The starting design was a 63-residue minibinder against 4-diphosphocytidyl-2-C-methyl-D-erythritol kinase from Eubacteriales. It sat with two helices against the target's strands and loops, a short strand paired with the target's N-terminal strand, and an acidic tail beside basic side chains. Every structure and binding effect described here was computed, not measured.

Target sequence: MNSIILKGRAKINLTLDVVGKRENGYHDLQMIMQTINLYDTIFIRKAKTPGIRLTANFSWLPTNEKNIAYRAAQLFFEEAGIEEYGVSIEITKRIPVAAGLAGGSTDAAATLVGLNRLYETFYKREKLMEMGLKLGADVPFCIARGTMLAEGIGEVLTPLKPVPSMHVVLVKPPISVSTASVYKGLDINNIKLHPDTPKMIQAIEAQSPYEIATHMANVLEEVTIPMHPIIGAIRRELVQHGAMGAMMSGSGSAVFGLFDSKEKANKAAQYFKIERSIREVYVTTTYSPIEKKKDKNGVKYGIKRRGVKGC

Starting binder: MSDDDDDDDEARRAALRKKLQELREKMENITDDEENEDVFAQFVMVLIMLAGPDVYFYEDDKF

Here is the predicted structure of the unmutated complex.
Amino acid sequence: MNSIILKGRAKINLTLDVVGKRENGYHDLQMIMQTINLYDTIFIRKAKTPGIRLTANFSWLPTNEKNIAYRAAQLFFEEAGIEEYGVSIEITKRIPVAAGLAGGSTDAAATLVGLNRLYETFYKREKLMEMGLKLGADVPFCIARGTMLAEGIGEVLTPLKPVPSMHVVLVKPPISVSTASVYKGLDINNIKLHPDTPKMIQAIEAQSPYEIATHMANVLEEVTIPMHPIIGAIRRELVQHGAMGAMMSGSGSAVFGLFDSKEKANKAAQYFKIERSIREVYVTTTYSPIEKKKDKNGVKYGIKRRGVKGC
Amino acid sequence: MSDDDDDDDEARRAALRKKLQELREKMENITDDEENEDVFAQFVMVLIMLAGPDVYFYEDDKF
């Protein structure tokens, strides 16, 4: 195996709560994270030229240590004790950058997973998640994927029952939001609306799309929406156009709505494209990884679409 | 003979590289999952035709 192609999937938040602040300035979180099918494509290949060469489809994306996927490759080779390597990493970005969707973190996660396979280091998922935490608080989730309760700074993950399949309309308004600025603007002692995390977990256990959608809450909306009222307008309009519920993902600026049919999702997406003239409007779905099955002899169930060797 | 064969191979590879770039540009602008999966499958196939037999597609849904 000399090369590997991976999907780095985006995430949304179903709830986001800040339950405390640490002495080191980090916030104590309690959130439910959900993977969605909007993805970046990561192509990694072994190369004769020593070192790491990273390319991306957008010229404004960093191709050095400023890119978290580059740092993921550096960290991987350092942890593995591999001194002689040459690797090319090509990223085709689709996930809106700095939009609360973990687009950078998922690229880093895919890089770690890809290199683990390509260099046959056989690290377990837990080890990859430990490495991922050194890169960013969201990277462990991007390795684990699915429906997770995340606590601590985002690194303490508890698997939940996978959410039912739901259609997601993702709307990225043409504004920039700094995650750091949003957290600095949050007054943890005066948060008006906290998620009811136990009720959301109950809604997930009940497999009720409507109850999941109506129990969404994100405390960071109290900071971001006053700064950028368009986010509140998009959230309201998603519901007006058929979403069961809508919420800002992370600190923003992406806003999403949950739908029980693709037809409703498509109609809502067309509204934002036409009436709001928003270019970055996506129709996607919630994603749940398939649990590995062992056959009767304990052999893992593999994928048949493994490049030319599988053809 | 071999010059004609080399030119044909270069023309074929150039056409595949152009196709790969077109598919990449399509994926950048596609906002619907089903439409993107069709383009992604073509991108993978063209990439295998250019990069050779040792390309592995990681499909984490079945791992």

## Mutant 1: positions 33, 36, 56 and 58

The binder received proline in place of Asp33, threonine in place of Asn36, phenylalanine in place of Tyr56 and glutamine in place of Tyr58. Asp33 had hydrogen-bonded to target Val283, Thr284 and Thr285, and Asn36 to target Tyr39 and Arg94. Both tyrosines had packed against target Ile4 and Arg117 from the paired strand.

Under these edits, predicted affinity fell sharply. The binder could not be placed reliably. Proline's lack of an amide hydrogen may have disrupted backbone pairing, but no edit could be singled out.

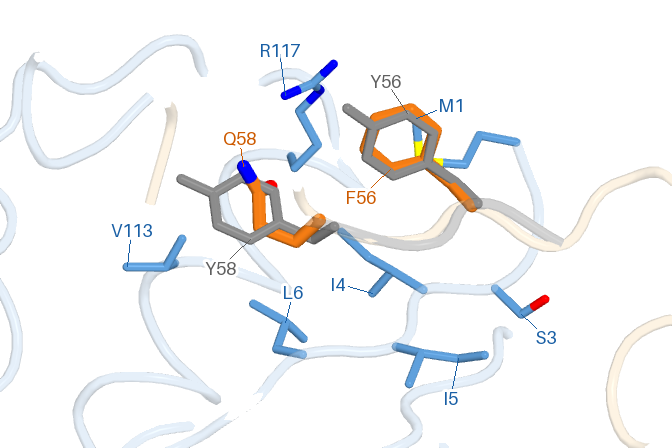
Phenylalanine in place of Tyr56 and glutamine in place of Tyr58 near target Ile4 and Arg117, with old side chains gray, new ones orange and target residues blue. Dashes in these pictures mark polar contacts in a single prediction; some don't hold up in repeat predictions, and the text doesn't count them.

## Mutant 2: positions 34 and 37

The second helix took arginine in place of Glu34 and leucine in place of Glu37. The glutamates had formed salt bridges with target Lys262 and Lys7, respectively.

Placed in the working design, this pair shifted predicted binding very unfavorably. No dependable pose emerged. Removing acids that faced lysines, while adding a positive charge, plausibly spoiled the electrostatic match.

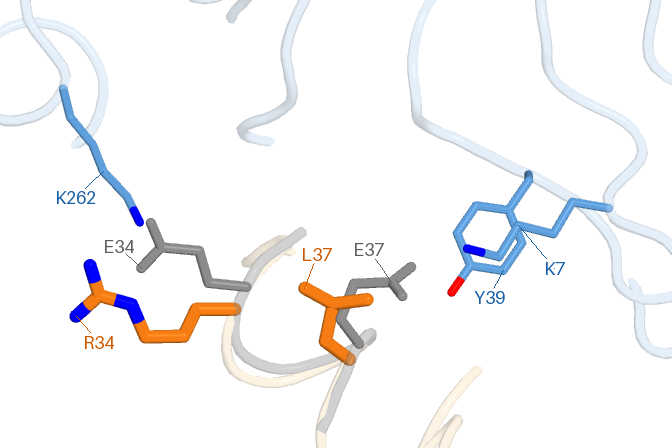
Leucine in place of Glu37 and arginine in place of Glu34, with target Lys7, Tyr39 and Lys262.

## Mutant 3: position 48

Glutamine in place of Ile48 changed a second-helix residue that had no persistent contact with the target.

With this edit, binding was expected to be comparable. Glutamine found no steady partner either, which probably explained the tolerance. The starting sequence remained the working design.

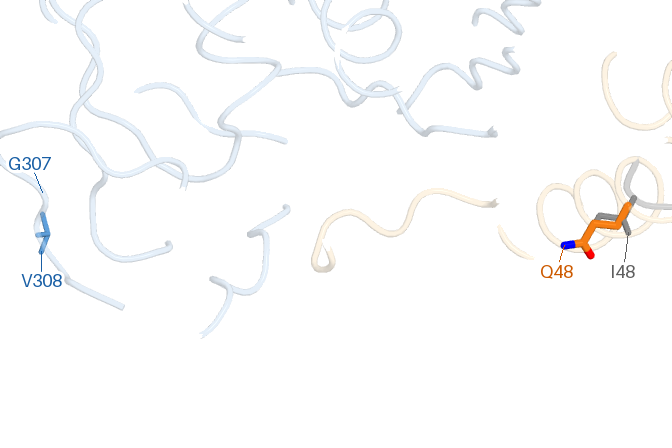
Glutamine in place of Ile48, with target Gly307 and Val308.

## Mutant 4: positions 33, 36, 40 and 60

This mutant had valine in place of Asp33, alanine in place of Asn36, tyrosine in place of Phe40 and serine in place of Asp60. Asp33 and Asn36 had hydrogen-bonded around target Thr284 and Tyr39. Phe40 had covered target Ile5, Lys7, Tyr39 and Thr41, and Asp60 had paired with target Arg9 and Arg145.

The affinity prediction showed no real departure from the working design, which was retained. Valine preserved the backbone bond to target Val283, tyrosine covered the same patch, and serine only grazed the target. The salt bridges of Asp60 seemed dispensable, unless the other edits compensated.

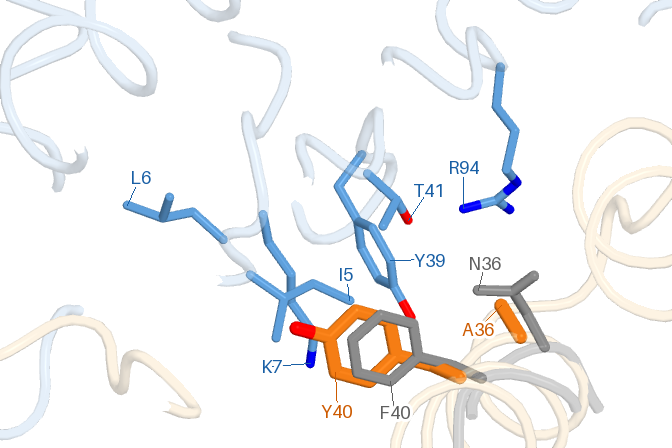
Tyrosine in place of Phe40 and alanine in place of Asn36, with target Ile5, Lys7, Tyr39 and Arg94.

## Mutant 5: position 60

Tryptophan in place of Asp60 removed the tail acid that had engaged target Arg9, Arg145 and Tyr287.

The modelled interaction benefited, and this became the working design. Tryptophan lay against target Leu6, Lys7, Ala110, Val113 and Arg145 and hydrogen-bonded to the backbone of target Ile143. Binder Glu59 took over the salt bridges. The likely gain was that the indole filled a largely nonpolar pocket while the arginines kept an acidic partner.

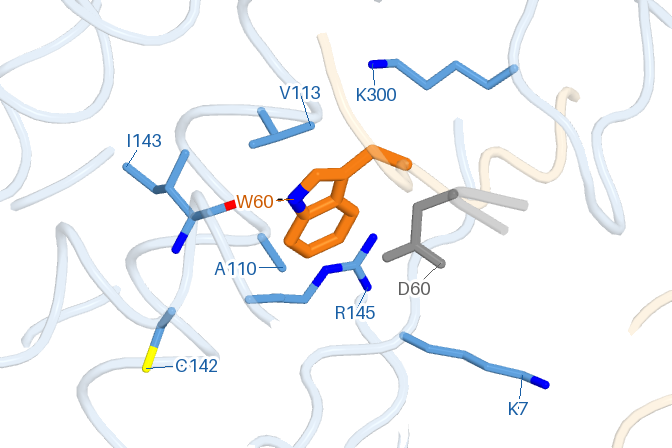
Tryptophan in place of Asp60, with target Ala110, Val113, Ile143 and Arg145.

## Mutant 6: positions 28 and 57

Next came leucine in place of Glu28 in the first helix and valine in place of Phe57 in the strand. The glutamate had hydrogen-bonded to target Asn57, and the phenylalanine had rested on target Ile5 and Lys7.

Under these edits, predicted affinity rose, and both were carried forward. Leucine met target Phe58, valine stayed on target Ile5, and binder Asp33 gained a salt bridge to target Arg94. Either the new hydrophobic contact or valine's preference for strands could have helped.

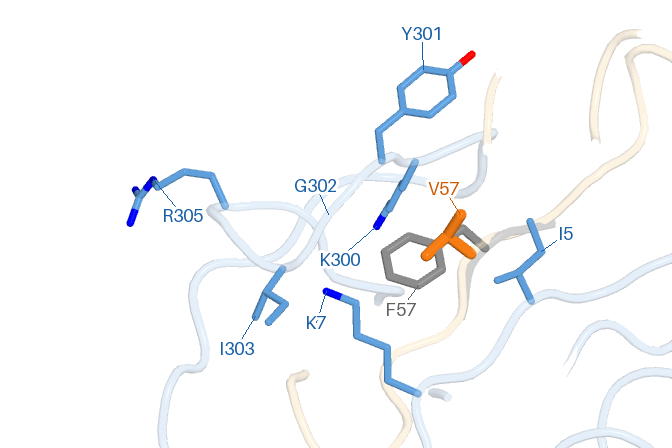
Valine in place of Phe57, with target Ile5 and Lys7.

## Mutant 7: positions 44, 55, 60 and 63

The edits were alanine in place of Val44, leucine in place of Val55, aspartate in place of Trp60 and tyrosine in place of Phe63. Both valines had touched target Ile5, Trp60 had occupied its pocket, and Phe63 had brushed target Glu291 and Lys292.

Introduced into the working design, they shifted computed binding unfavorably. The pose moved, alanine lost contact, and Tyr63 settled against target Leu6, Ala110 and Val113. Tyrosine may have been an inadequate stand-in for tryptophan there, though the edits were not separated.

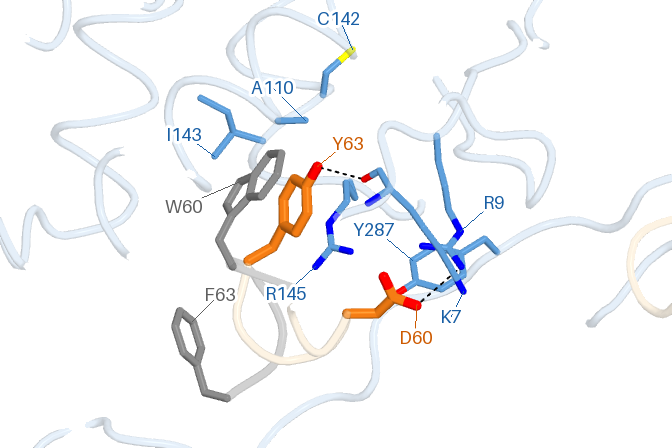
Tyrosine in place of Phe63 and aspartate in place of Trp60 near target Arg9, Ala110 and Arg145, with the old binder superimposed on the new pose.

## Mutant 8: position 55

Lysine in place of Val55 altered the loop just before the strand, where valine had leaned on target Ile5.

With this edit, binding was predicted to be poorer. Lysine made no lasting contact, and binder Tyr56 lost its backbone bond to target Ser3. A charged side chain probably suited this nonpolar spot badly and loosened the adjoining strand.

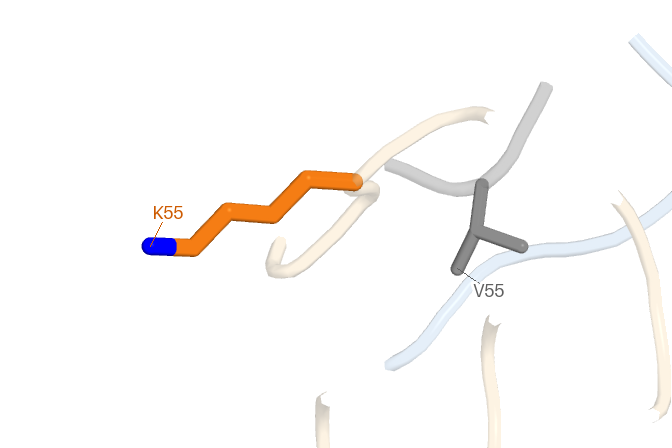
Lysine in place of Val55, with the old binder superimposed on the new pose and no target residue near enough to draw.

## Mutant 9: positions 28 and 59

This mutant combined methionine in place of Leu28 with arginine in place of Glu59. Leucine had touched target Phe58, while glutamate had engaged target Arg9, Arg145 and Tyr287.

The modelled interaction suffered. Methionine kept the contact with target Phe58, but arginine merely skimmed target Arg9. Charge reversal beside the target's arginines was the likelier cause, although it was not tested alone.

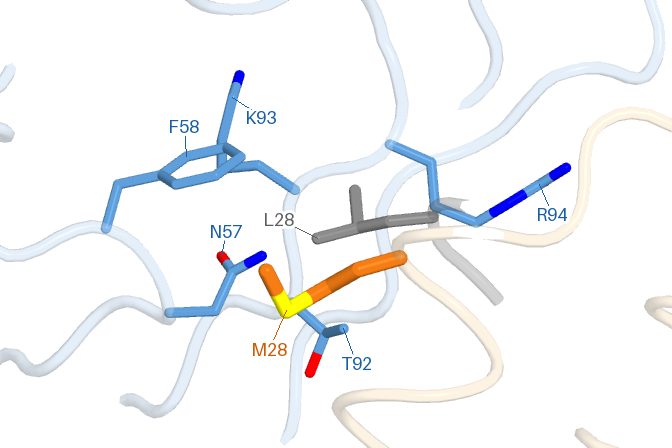
Methionine in place of Leu28, with target Asn57 and Phe58.

## Mutant 10: position 37

Aspartate in place of Glu37 shortened an acid that had bridged to target Lys7 and both hydrogen-bonded to and lain against target Tyr39.

The affinity prediction was a decline from the working design. Aspartate kept the polar contacts but lost the packing, and binder Asp33 lost its salt bridge to target Arg94. Charge alone was apparently insufficient, and the shorter acid may have reached its partners less comfortably.

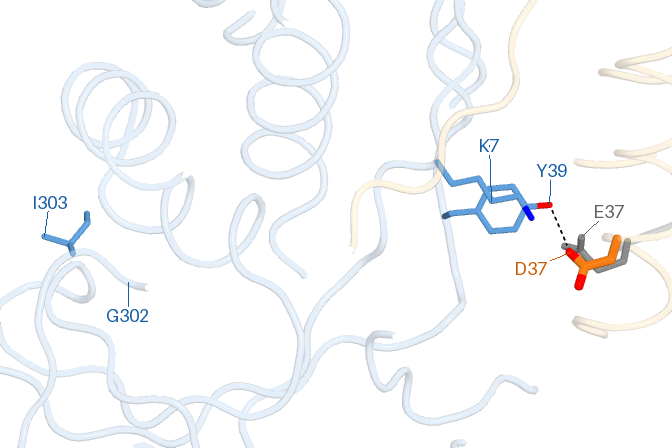
Aspartate in place of Glu37, with target Lys7 and Tyr39.

## Mutant 11: position 55

Leucine in place of Val55 was now tried alone, enlarging a side chain that sat on target Ile5.

The predicted interaction was essentially unaffected, and the edit was not kept. Leucine additionally reached target Ser3, Ile4 and Phe43, but binder Thr31, Phe40 and Val44 lost some packing, perhaps cancelling the gain.

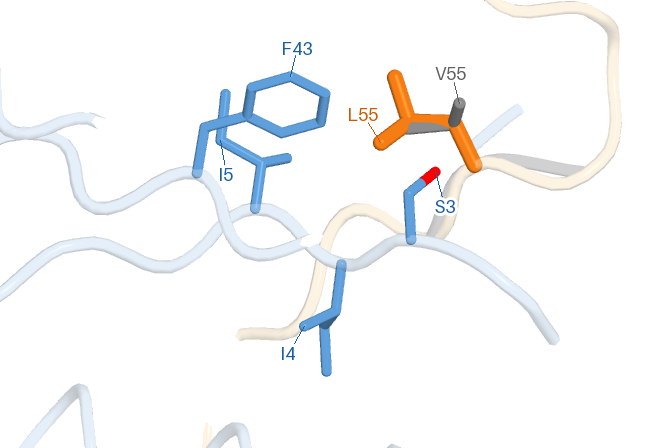
Leucine in place of Val55, with target Ser3, Ile4, Ile5 and Phe43.

## Mutant 12: positions 28, 37, 62 and 63

The binder took serine in place of Leu28, alanine in place of Glu37, arginine in place of Lys62 and isoleucine in place of Phe63. Leu28 had contacted target Phe58, Glu37 had held target Lys7 and Tyr39, and the tail residues had lain near target Glu291.

Under these edits, computed affinity hardly moved, and none was retained. Serine hydrogen-bonded to target Asn57, arginine met target Ile290, and isoleucine made only glancing contact. Alanine had no steady partner, so the contacts of Glu37 appeared expendable in this combination.

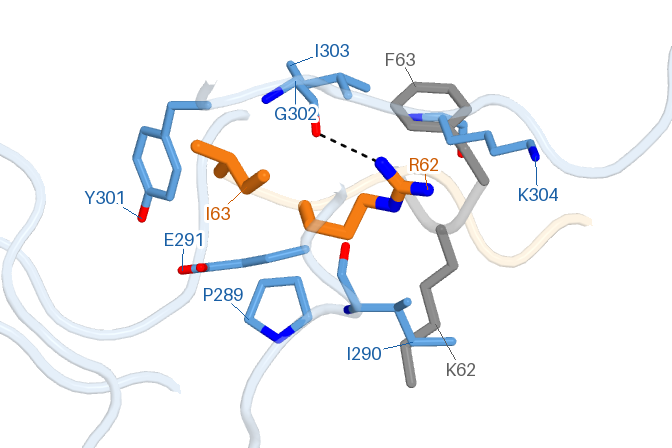
Isoleucine in place of Phe63 and arginine in place of Lys62 near target Ile290 and Glu291, with the old binder superimposed on the new pose.

## Mutant 13: positions 37 and 61

Leucine in place of Glu37 came with threonine in place of Asp61. The glutamate had engaged target Lys7 and Tyr39, and the aspartate target Tyr287 and Pro289.

Placed in the working design, the pair weakened predicted binding greatly. Leucine found no stable contact, and threonine touched target Lys292 instead. Both mutants carrying Leu37 had now fared badly, each with a companion edit. Since alanine had been tolerated, the missing salt bridge could not by itself explain this.

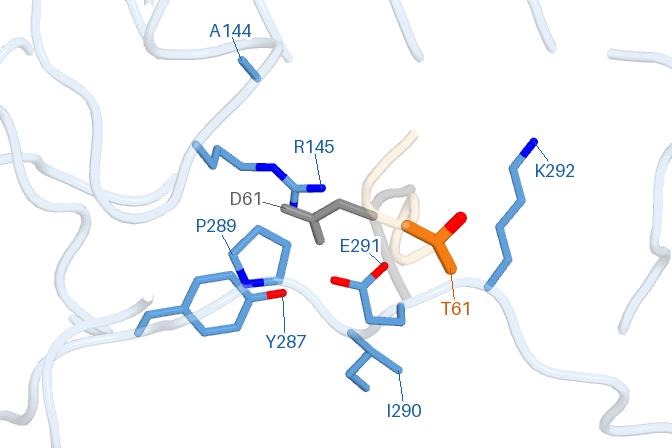
Threonine in place of Asp61, with target Tyr287, Pro289 and Lys292.

## Mutant 14: positions 33, 51, 55 and 56

Here the edits were serine in place of Asp33, aspartate in place of Ala51, leucine in place of Val55 and isoleucine in place of Tyr56. Asp33 had engaged target Arg94, Val283 and Thr284, and Ala51 had scarcely reached target Phe43 and Arg45. Val55 and Tyr56 had lain along the target's N-terminal residues.

With these edits, binding was expected to be better, and all four entered the working design. In a shifted pose, Asp51 formed a salt bridge with target Arg45, and serine kept the backbone pairing while adding target Asn37. Leucine spread toward target Phe43, and isoleucine packed against target Met1, Ile4 and Arg117. The new salt bridge was a plausible contributor, since Leu55 alone had been neutral, but the credit belonged to the set.

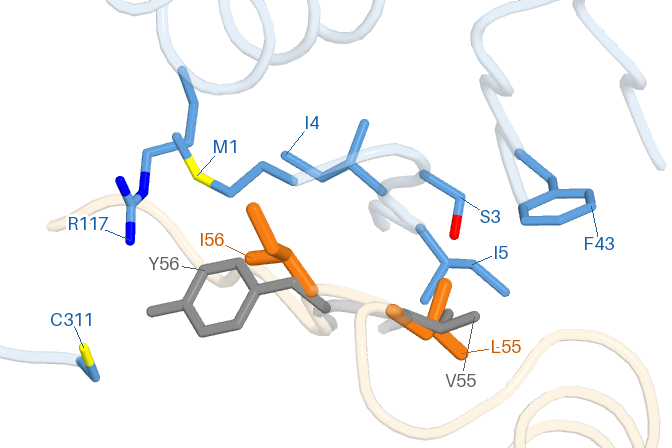
Isoleucine in place of Tyr56 and leucine in place of Val55, with target Met1, Ile4, Phe43 and Arg117.

## Mutant 15: position 56

Leucine in place of Ile56 moved the branch point of a side chain resting on target Met1, Ile4 and Arg117.

The affinity prediction was about level with the working design, so isoleucine stayed. Leucine kept the same packing and backbone bonds, suggesting that this surface accepted either shape.

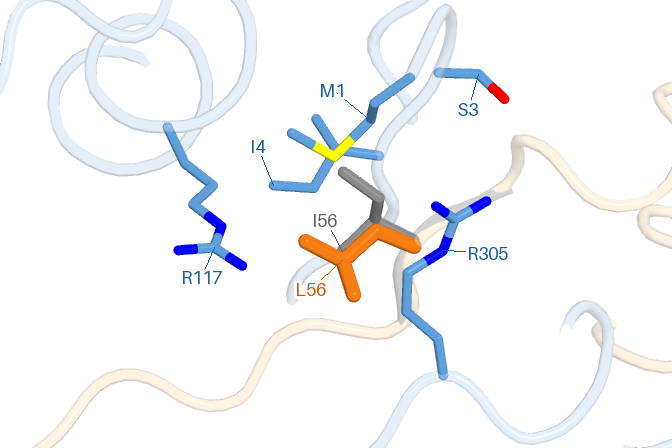
Leucine in place of Ile56, with target Met1, Ile4 and Arg117.

## Mutant 16: positions 30, 36, 55 and 57

This mutant had threonine in place of Ile30, tyrosine in place of both Asn36 and Leu55, and isoleucine in place of Val57. Ile30 had bonded through its backbone to target Arg94, Asn36 had hydrogen-bonded to target Tyr39, and Leu55 and Val57 had shared target Ile5.

The computed interaction suffered. Tyr36 traded the hydrogen bond for packing, Tyr55 no longer reached target Ser3 or Ile4, and the first helix lost contacts with target Thr92 and Arg94. The rings may have been too bulky, though neither was tested separately.

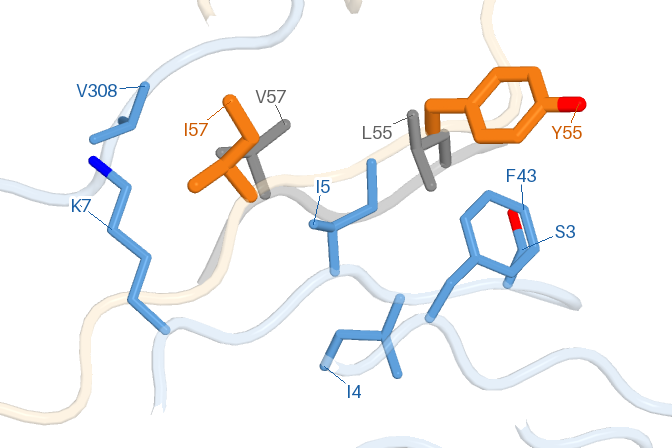
Tyrosine in place of Leu55 and isoleucine in place of Val57, with target Ile5, Phe43 and Val308.

## What the predictions favored

Mutant 14 was the best design, with predicted binding far better than at the start. It carried Leu28, Ser33, Asp51, Leu55, Ile56, Val57 and Trp60.

Final binder: MSDDDDDDDEARRAALRKKLQELREKMLNITDSEENEDVFAQFVMVLIMLDGPDLIVYEWDKF

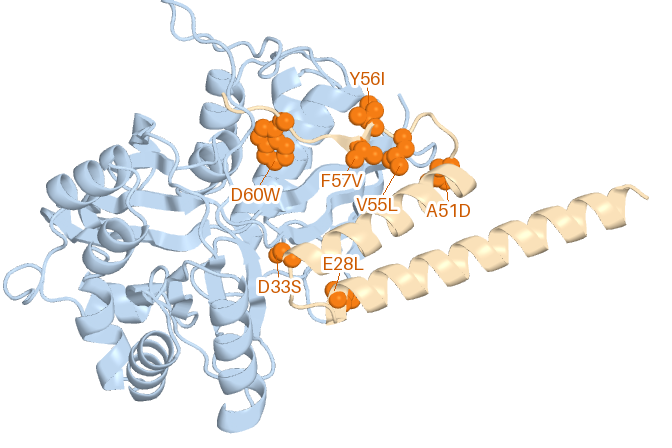
The final complex, with the target pale blue, the binder pale orange and side chains that differ from the start as orange spheres.

The predictions favored a binder strand paired with target Ser3 and Ile5, with aliphatic side chains at binder positions 55 to 57 and aromatics at 40 and 58. The clearest single gain was tryptophan at 60, in the pocket by target Leu6, Ala110 and Val113. Around this core, they favored acids facing basic residues: binder Glu34, Glu37, Asp51 and Glu59 opposite target Lys262, Lys7, Arg45 and the Arg9–Arg145 pair, respectively. Binder position 33 accepted several small residues that preserved backbone pairing with target Val283.

The predictions argued directly against lysine at binder position 55 and aspartate at 37. On the weaker evidence of combined edits, they also disfavored arginine at 34 or 59, leucine at 37, proline at 33, glutamine at 58 and tyrosine at 36 or 55.